Designing a helical minibinder for ComG operon protein 7

The binder covers a face of ComG operon protein 7, from the Bacillus cereus group, that is built mostly of beta strands. Hydrophobic side chains lie on this surface among polar and charged ones, and the end of the target chain forms one border. All structures and binding outcomes discussed here are computed predictions, and none has been measured in an experiment.

Target sequence: MKLIEQKFLLDELLNQSITDIKKDLQQKEKEGTFFFQYEKGEASGNYVFENDLILVALQCTLKQEAFYTVSFRYRKKDGKIVDWIEG

Starting binder sequence: VSLNEVFEALRRKKMSKETRRIFLITFMTIIIMYLAFKKLIEEEGDEEEVEEIEELIQELLEALLEAIKSQ

Predicted complex (target, then binder):
């Protein structure tokens, strides 16, 4: 029960943070870091430019200290995530 | 070794979720270190220090890549 609830909360946090990351990256021209604070937790990470793709590493952390880490390639031109690694 | 090579190795290699999480955190940490050093280099401008820092980052990326491949 508790693990399933944590997964739902982390999934919600992940979806929220990806939306905000996409908005944040629209005006970026070089590598950097990011941090977003939310009601249920936080999302932080970094991005590096790779030709027409952006390599993003993202960690979502609940206030309960459960966390989720992903890395993906983001194509700013069409707003698509083209590769995804999670653990 | 490039960031892209590490990403591809991590994406393609089969491993447990727990192992992948450790490698992802390590990868993220190395990139944060790289960004911090790059900012410091921009402020100092010493070419020799740039080369030393880039060599350190390369050594860390190579070690990470080998650890991923050893899975």

Two binder helices form the interface. From helix 1, F7 settles among several target side chains, while E8 and R11 form salt bridges with the target's R73 and D83. Helix 2 runs from the target's terminal G87 across the strands to its E31, which pairs with the binder's K38. Each mutant carries one replacement in the binder and is compared with the incumbent, the best design so far.

R20L lowers predicted affinity. The original arginine, on helix 2, rests against the target's I85. Leucine might seem a natural partner for isoleucine, but the mutant cannot be placed on the target with confidence. The length or charge of arginine may matter here, close to the target's acidic tail.

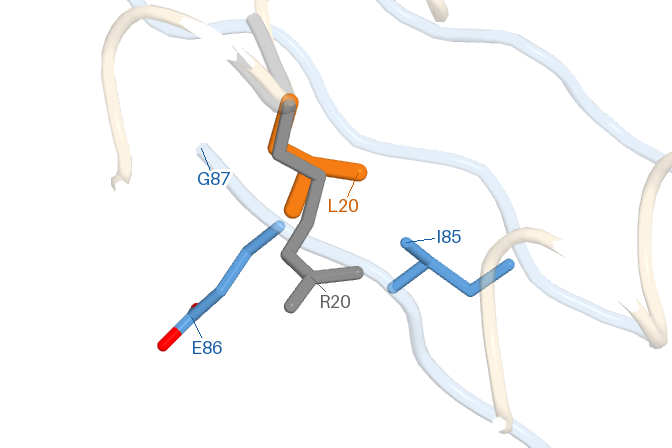
R20L laid onto the earlier design's pose near target I85, E86 and G87, with the old side chain gray, the new one orange and target residues blue. Only one of the repeated predictions is pictured each time, with dashes for its possible hydrogen bonds; only those that persist from model to model count as bonds in the text.

M28T is expected to hurt. Methionine reaches from the middle of helix 2 to the target's G45, A57 and Q59, where two small residues leave room for a long side chain. Threonine is short and branched and probably cannot fill that space, although no reliable pose is available to show it.

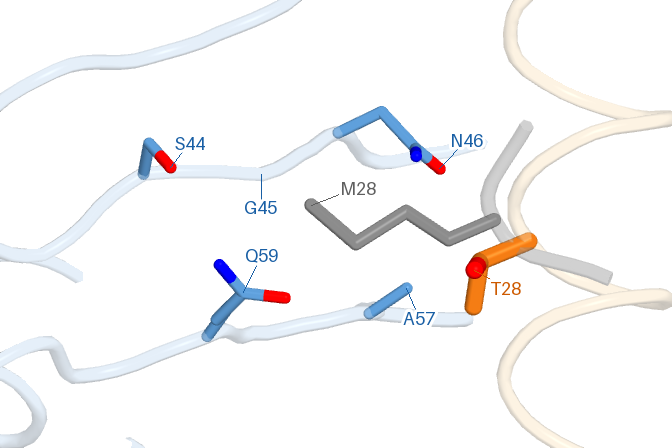
M28T beside target G45, N46, A57 and Q59.

R21Y gives a design that is inferior by the score. The binder's R21 lies against the target's F67 and hydrogen bonds to the backbone of G87. Tyrosine could in principle stack on F67, yet the complex becomes uncertain. A rigid ring may be a poor fit at this border.

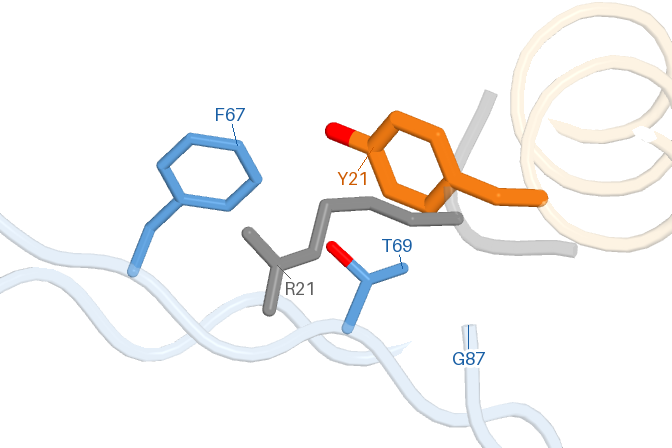
R21Y with target F67, T69 and G87.

M28E is predicted to be damaging. Glutamate has nearly the reach of methionine, but it brings a charge to the patch around the target's A57. The cost of taking that charge out of water is a plausible explanation, though the mutant has no dependable pose.

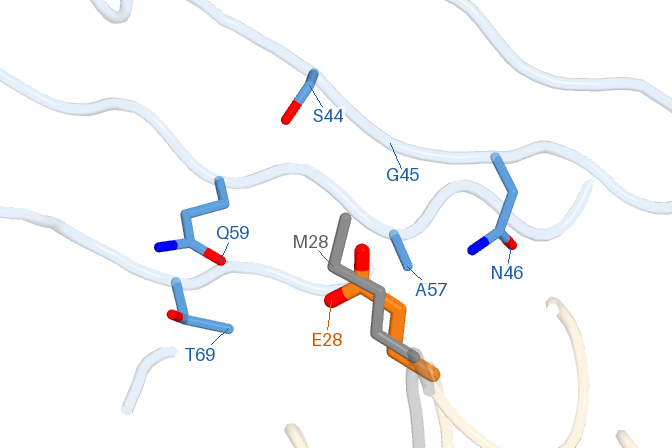
M28E among target G45, N46, A57 and Q59.

With E8Y, the design is expected to be a weaker binder. The glutamate on helix 1 pairs with the target's R73 while also lying near the like charge of D83. Tyrosine removes both attraction and repulsion, and the binder's position becomes unclear, which suggests that the salt bridge is worth more than the repulsion costs.

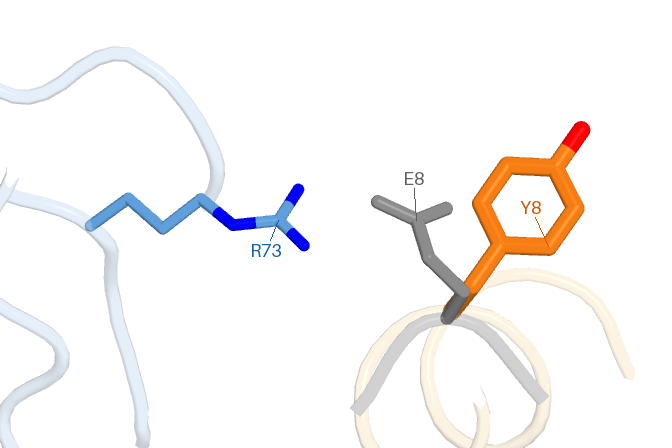
E8Y superimposed on the earlier design's pose next to target R73.

R21Q raises predicted affinity sharply. Where arginine touched the target's F67 and bonded to the backbone of G87, glutamine lies against Y68, T69 and G87 and bonds to the backbone of T69. Its neighbors gain too: the binder's K17 and R20 now touch G87, and L24 reaches the target's V70. A compact amide is well suited to bonding with a strand's backbone, and it may let helix 2 sit more snugly than arginine or tyrosine allows. This mutant becomes the incumbent.

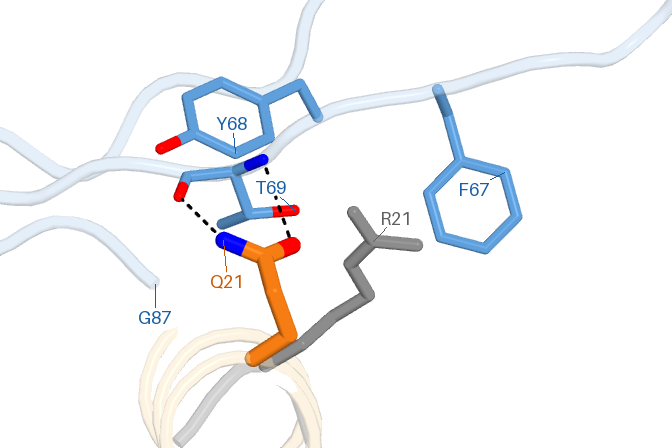
R21Q with target F67, Y68, T69 and G87.

R11G leaves predicted affinity about the same. Arginine forms a salt bridge with the target's D83 and leans on I85, but it also sits near the positive R73. Glycine only grazes I85. Meanwhile the binder's E8 is no longer close to D83, and R20 gains contact with the target's E86. The losses and gains may roughly cancel, so a salt bridge among mixed charges need not be essential. The incumbent keeps R11.

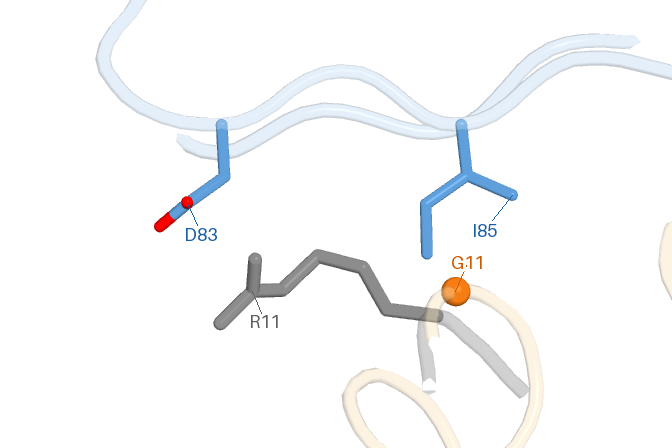
R11G near target D83 and I85.

N4F is expected to hurt badly. This asparagine near the start of helix 1 hydrogen bonds to the target's R73. Phenylalanine cannot make that bond and brings a large nonpolar ring into charged surroundings. Either feature could explain why no trustworthy complex emerges.

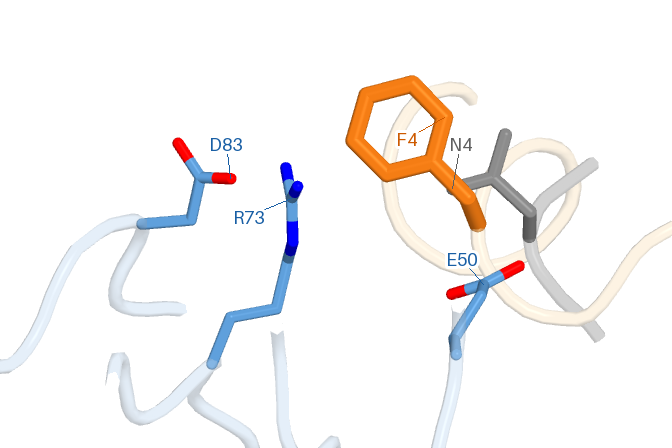
N4F beside target E50, R73 and D83.

R20F makes predicted affinity fall steeply. In the incumbent, arginine touches the target's I85 and G87, while with phenylalanine the binding mode is unresolved. Both an aliphatic and an aromatic replacement have now fared poorly, which suggests that the target's tail prefers a flexible, positive partner to a purely hydrophobic one.

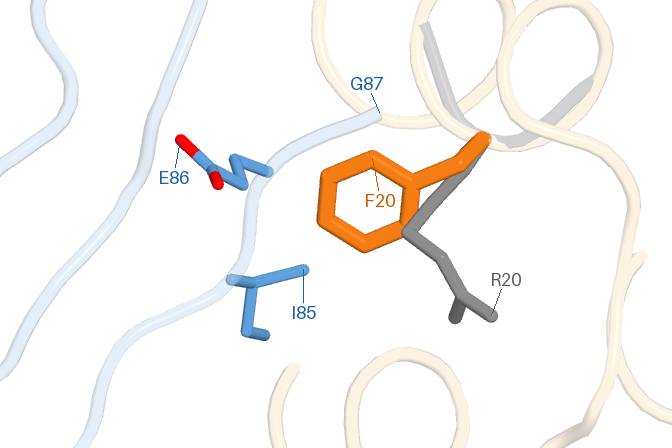
R20F laid onto the earlier design's pose near target I85, E86 and G87.

F7L is far inferior by the score. The phenylalanine on helix 1 touches the target's L55, S71, F72, R73, D83 and I85, tying together neighboring strands. Leucine is still hydrophobic, but it yields no convincing pose. The site probably needs the size and flat face of the ring.

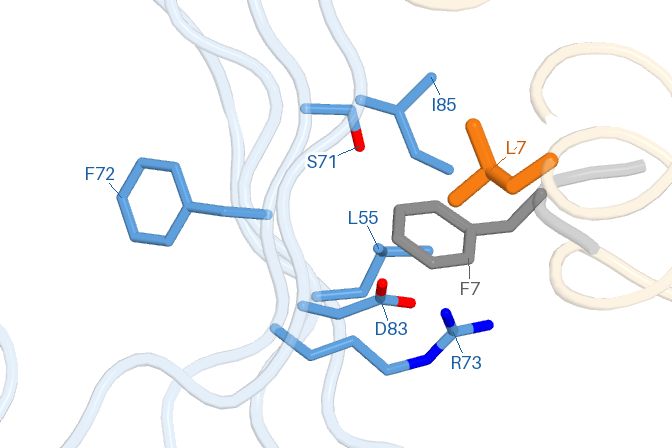
F7L among target L55, S71, F72, R73, D83 and I85.

F7T is predicted to be severely damaging. Threonine is smaller still and partly polar, so it is unlikely to span the gap between the target's L55 and I85. Again the binder cannot be positioned reliably, consistent with F7 serving as an anchor.

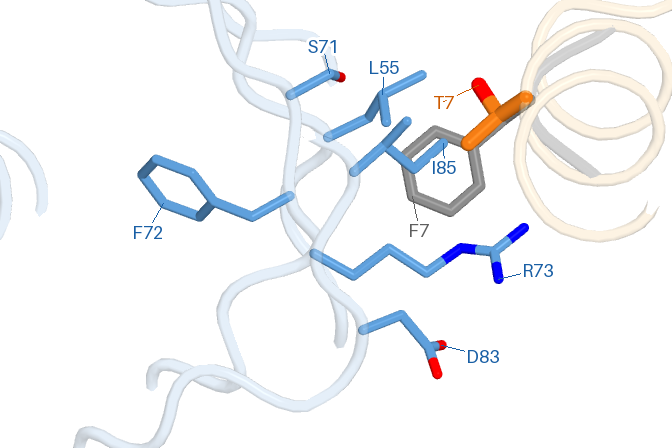
F7T superimposed on the earlier design's pose, with target L55, S71, R73 and I85 around it.

I32G is expected to help. In the incumbent, this helix 2 isoleucine presses on the target's N46, whereas glycine scarcely touches it. Removing a bulky hydrophobic group may relieve crowding against the polar asparagine. The contacts alone do not settle the reason, however, and glycine usually makes a helix less stable. The mutant becomes the incumbent, carrying both R21Q and I32G.

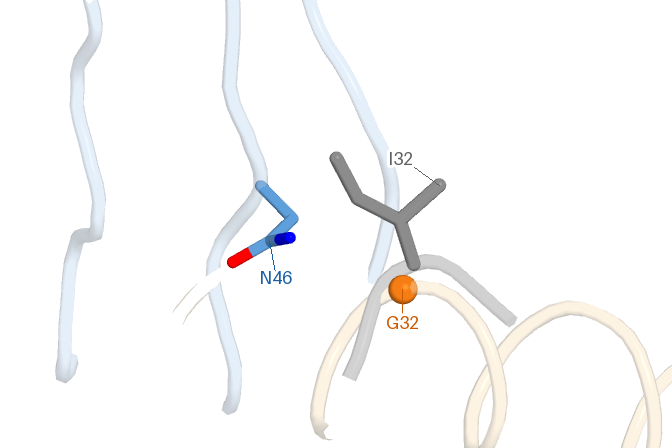
I32G next to target N46.

M28V is expected to be a much weaker binder. In the new incumbent, M28 touches the target's A57 and Q59, and its backbone hydrogen bonds to N46. Valine keeps that bond and the contact with A57 but loses Q59, and the binder's I25 also loses the target's T69. Hydrophobicity without reach appears to be insufficient.

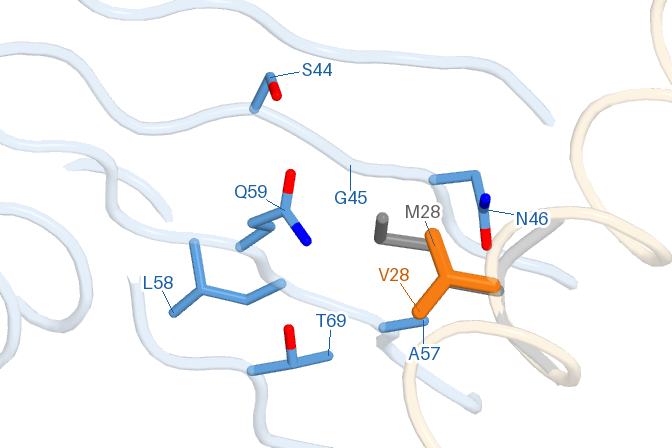
M28V with target N46, A57, Q59 and T69.

I25Q is predicted to be tolerated, with little change either way. Glutamine lies on the target's F67 and T69 just as isoleucine does, and the binder's M28 picks up a contact with L58. This helix 2 position seems able to use either a polar or a nonpolar side chain. The incumbent retains I25.

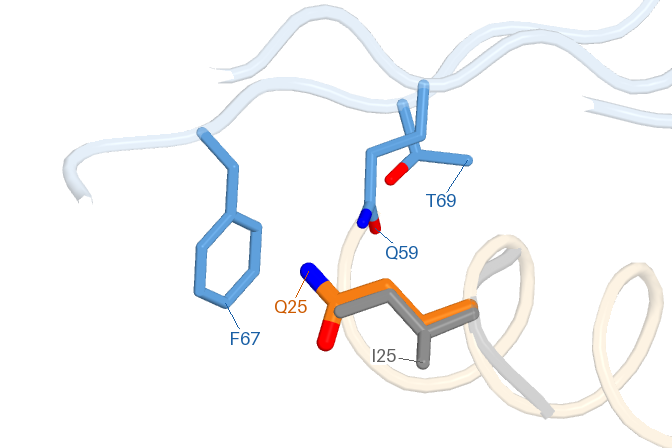
I25Q beside target Q59, F67 and T69.

With M28Q, predicted affinity drops a long way. Glutamine still touches the target's A57 and makes new hydrogen bonds to S71 and the backbone of V70, but the contact with Q59 and the backbone bond to N46 disappear. Farther along the helix, the binder's I31 leaves N46, and L35 trades the target's G32 for V48. The amide seems to draw helix 2 into a different seating, and its new bonds apparently do not repay the lost packing.

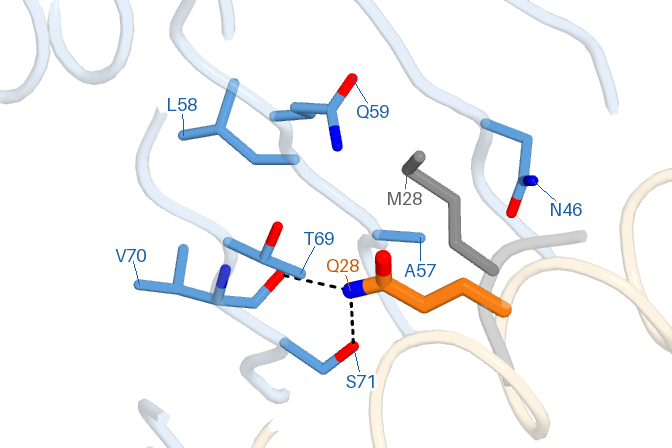
M28Q with target N46, A57, Q59, V70 and S71.

M28S is inferior by the score. Serine preserves the backbone bond to the target's N46 and adds another hydrogen bond to that residue, but it reaches neither A57 nor Q59. As with the other replacements here, the likely cost is the loss of a long, nonpolar side chain that fills the space.

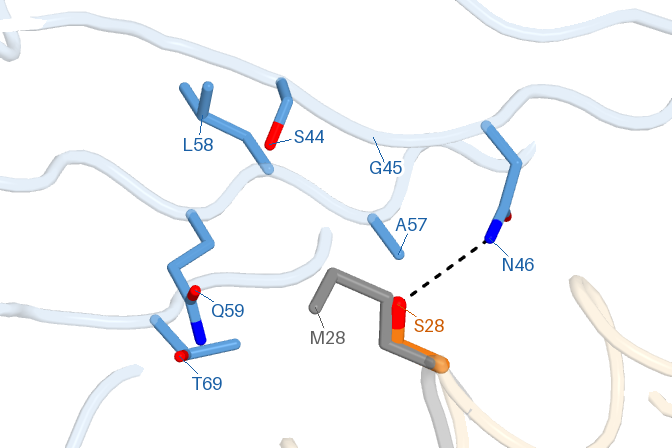
M28S near target N46, A57 and Q59.

The best design overall is the starting binder with R21Q/I32G. Its predicted affinity is far higher than at the start, and its interface is modelled with confidence.

Final binder sequence: VSLNEVFEALRRKKMSKETRQIFLITFMTIIGMYLAFKKLIEEEGDEEEVEEIEELIQELLEALLEAIKSQ

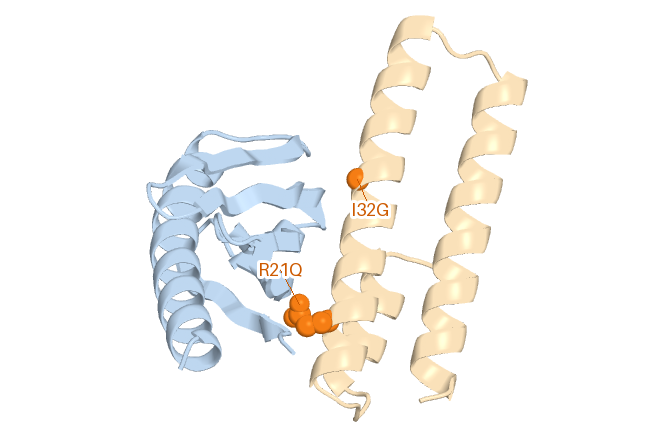
The whole final complex, with the target pale blue, the binder pale orange and the changed positions 21 and 32 shown as orange spheres.

For this target, the predictions favor two nonpolar anchors on the binder: an aromatic ring at position 7, between the target's L55 and I85, and a long, flexible methionine at position 28, over its A57 and Q59. Around them, they favor polar side chains with specific partners. The binder's N4 and E8 engage the target's R73, Q21 bonds to the backbone of T69, and R20 lies along the tail, where in the final design it bonds to the backbone of E86. At position 32, opposite the target's N46, glycine is preferred to isoleucine, while positions 11 and 25 appear more forgiving. The changes to avoid, by these predictions, are shrinking either anchor, making position 28 polar or charged, and putting aromatic or other hydrophobic side chains in place of the polar residues at 4, 8, 20 and 21.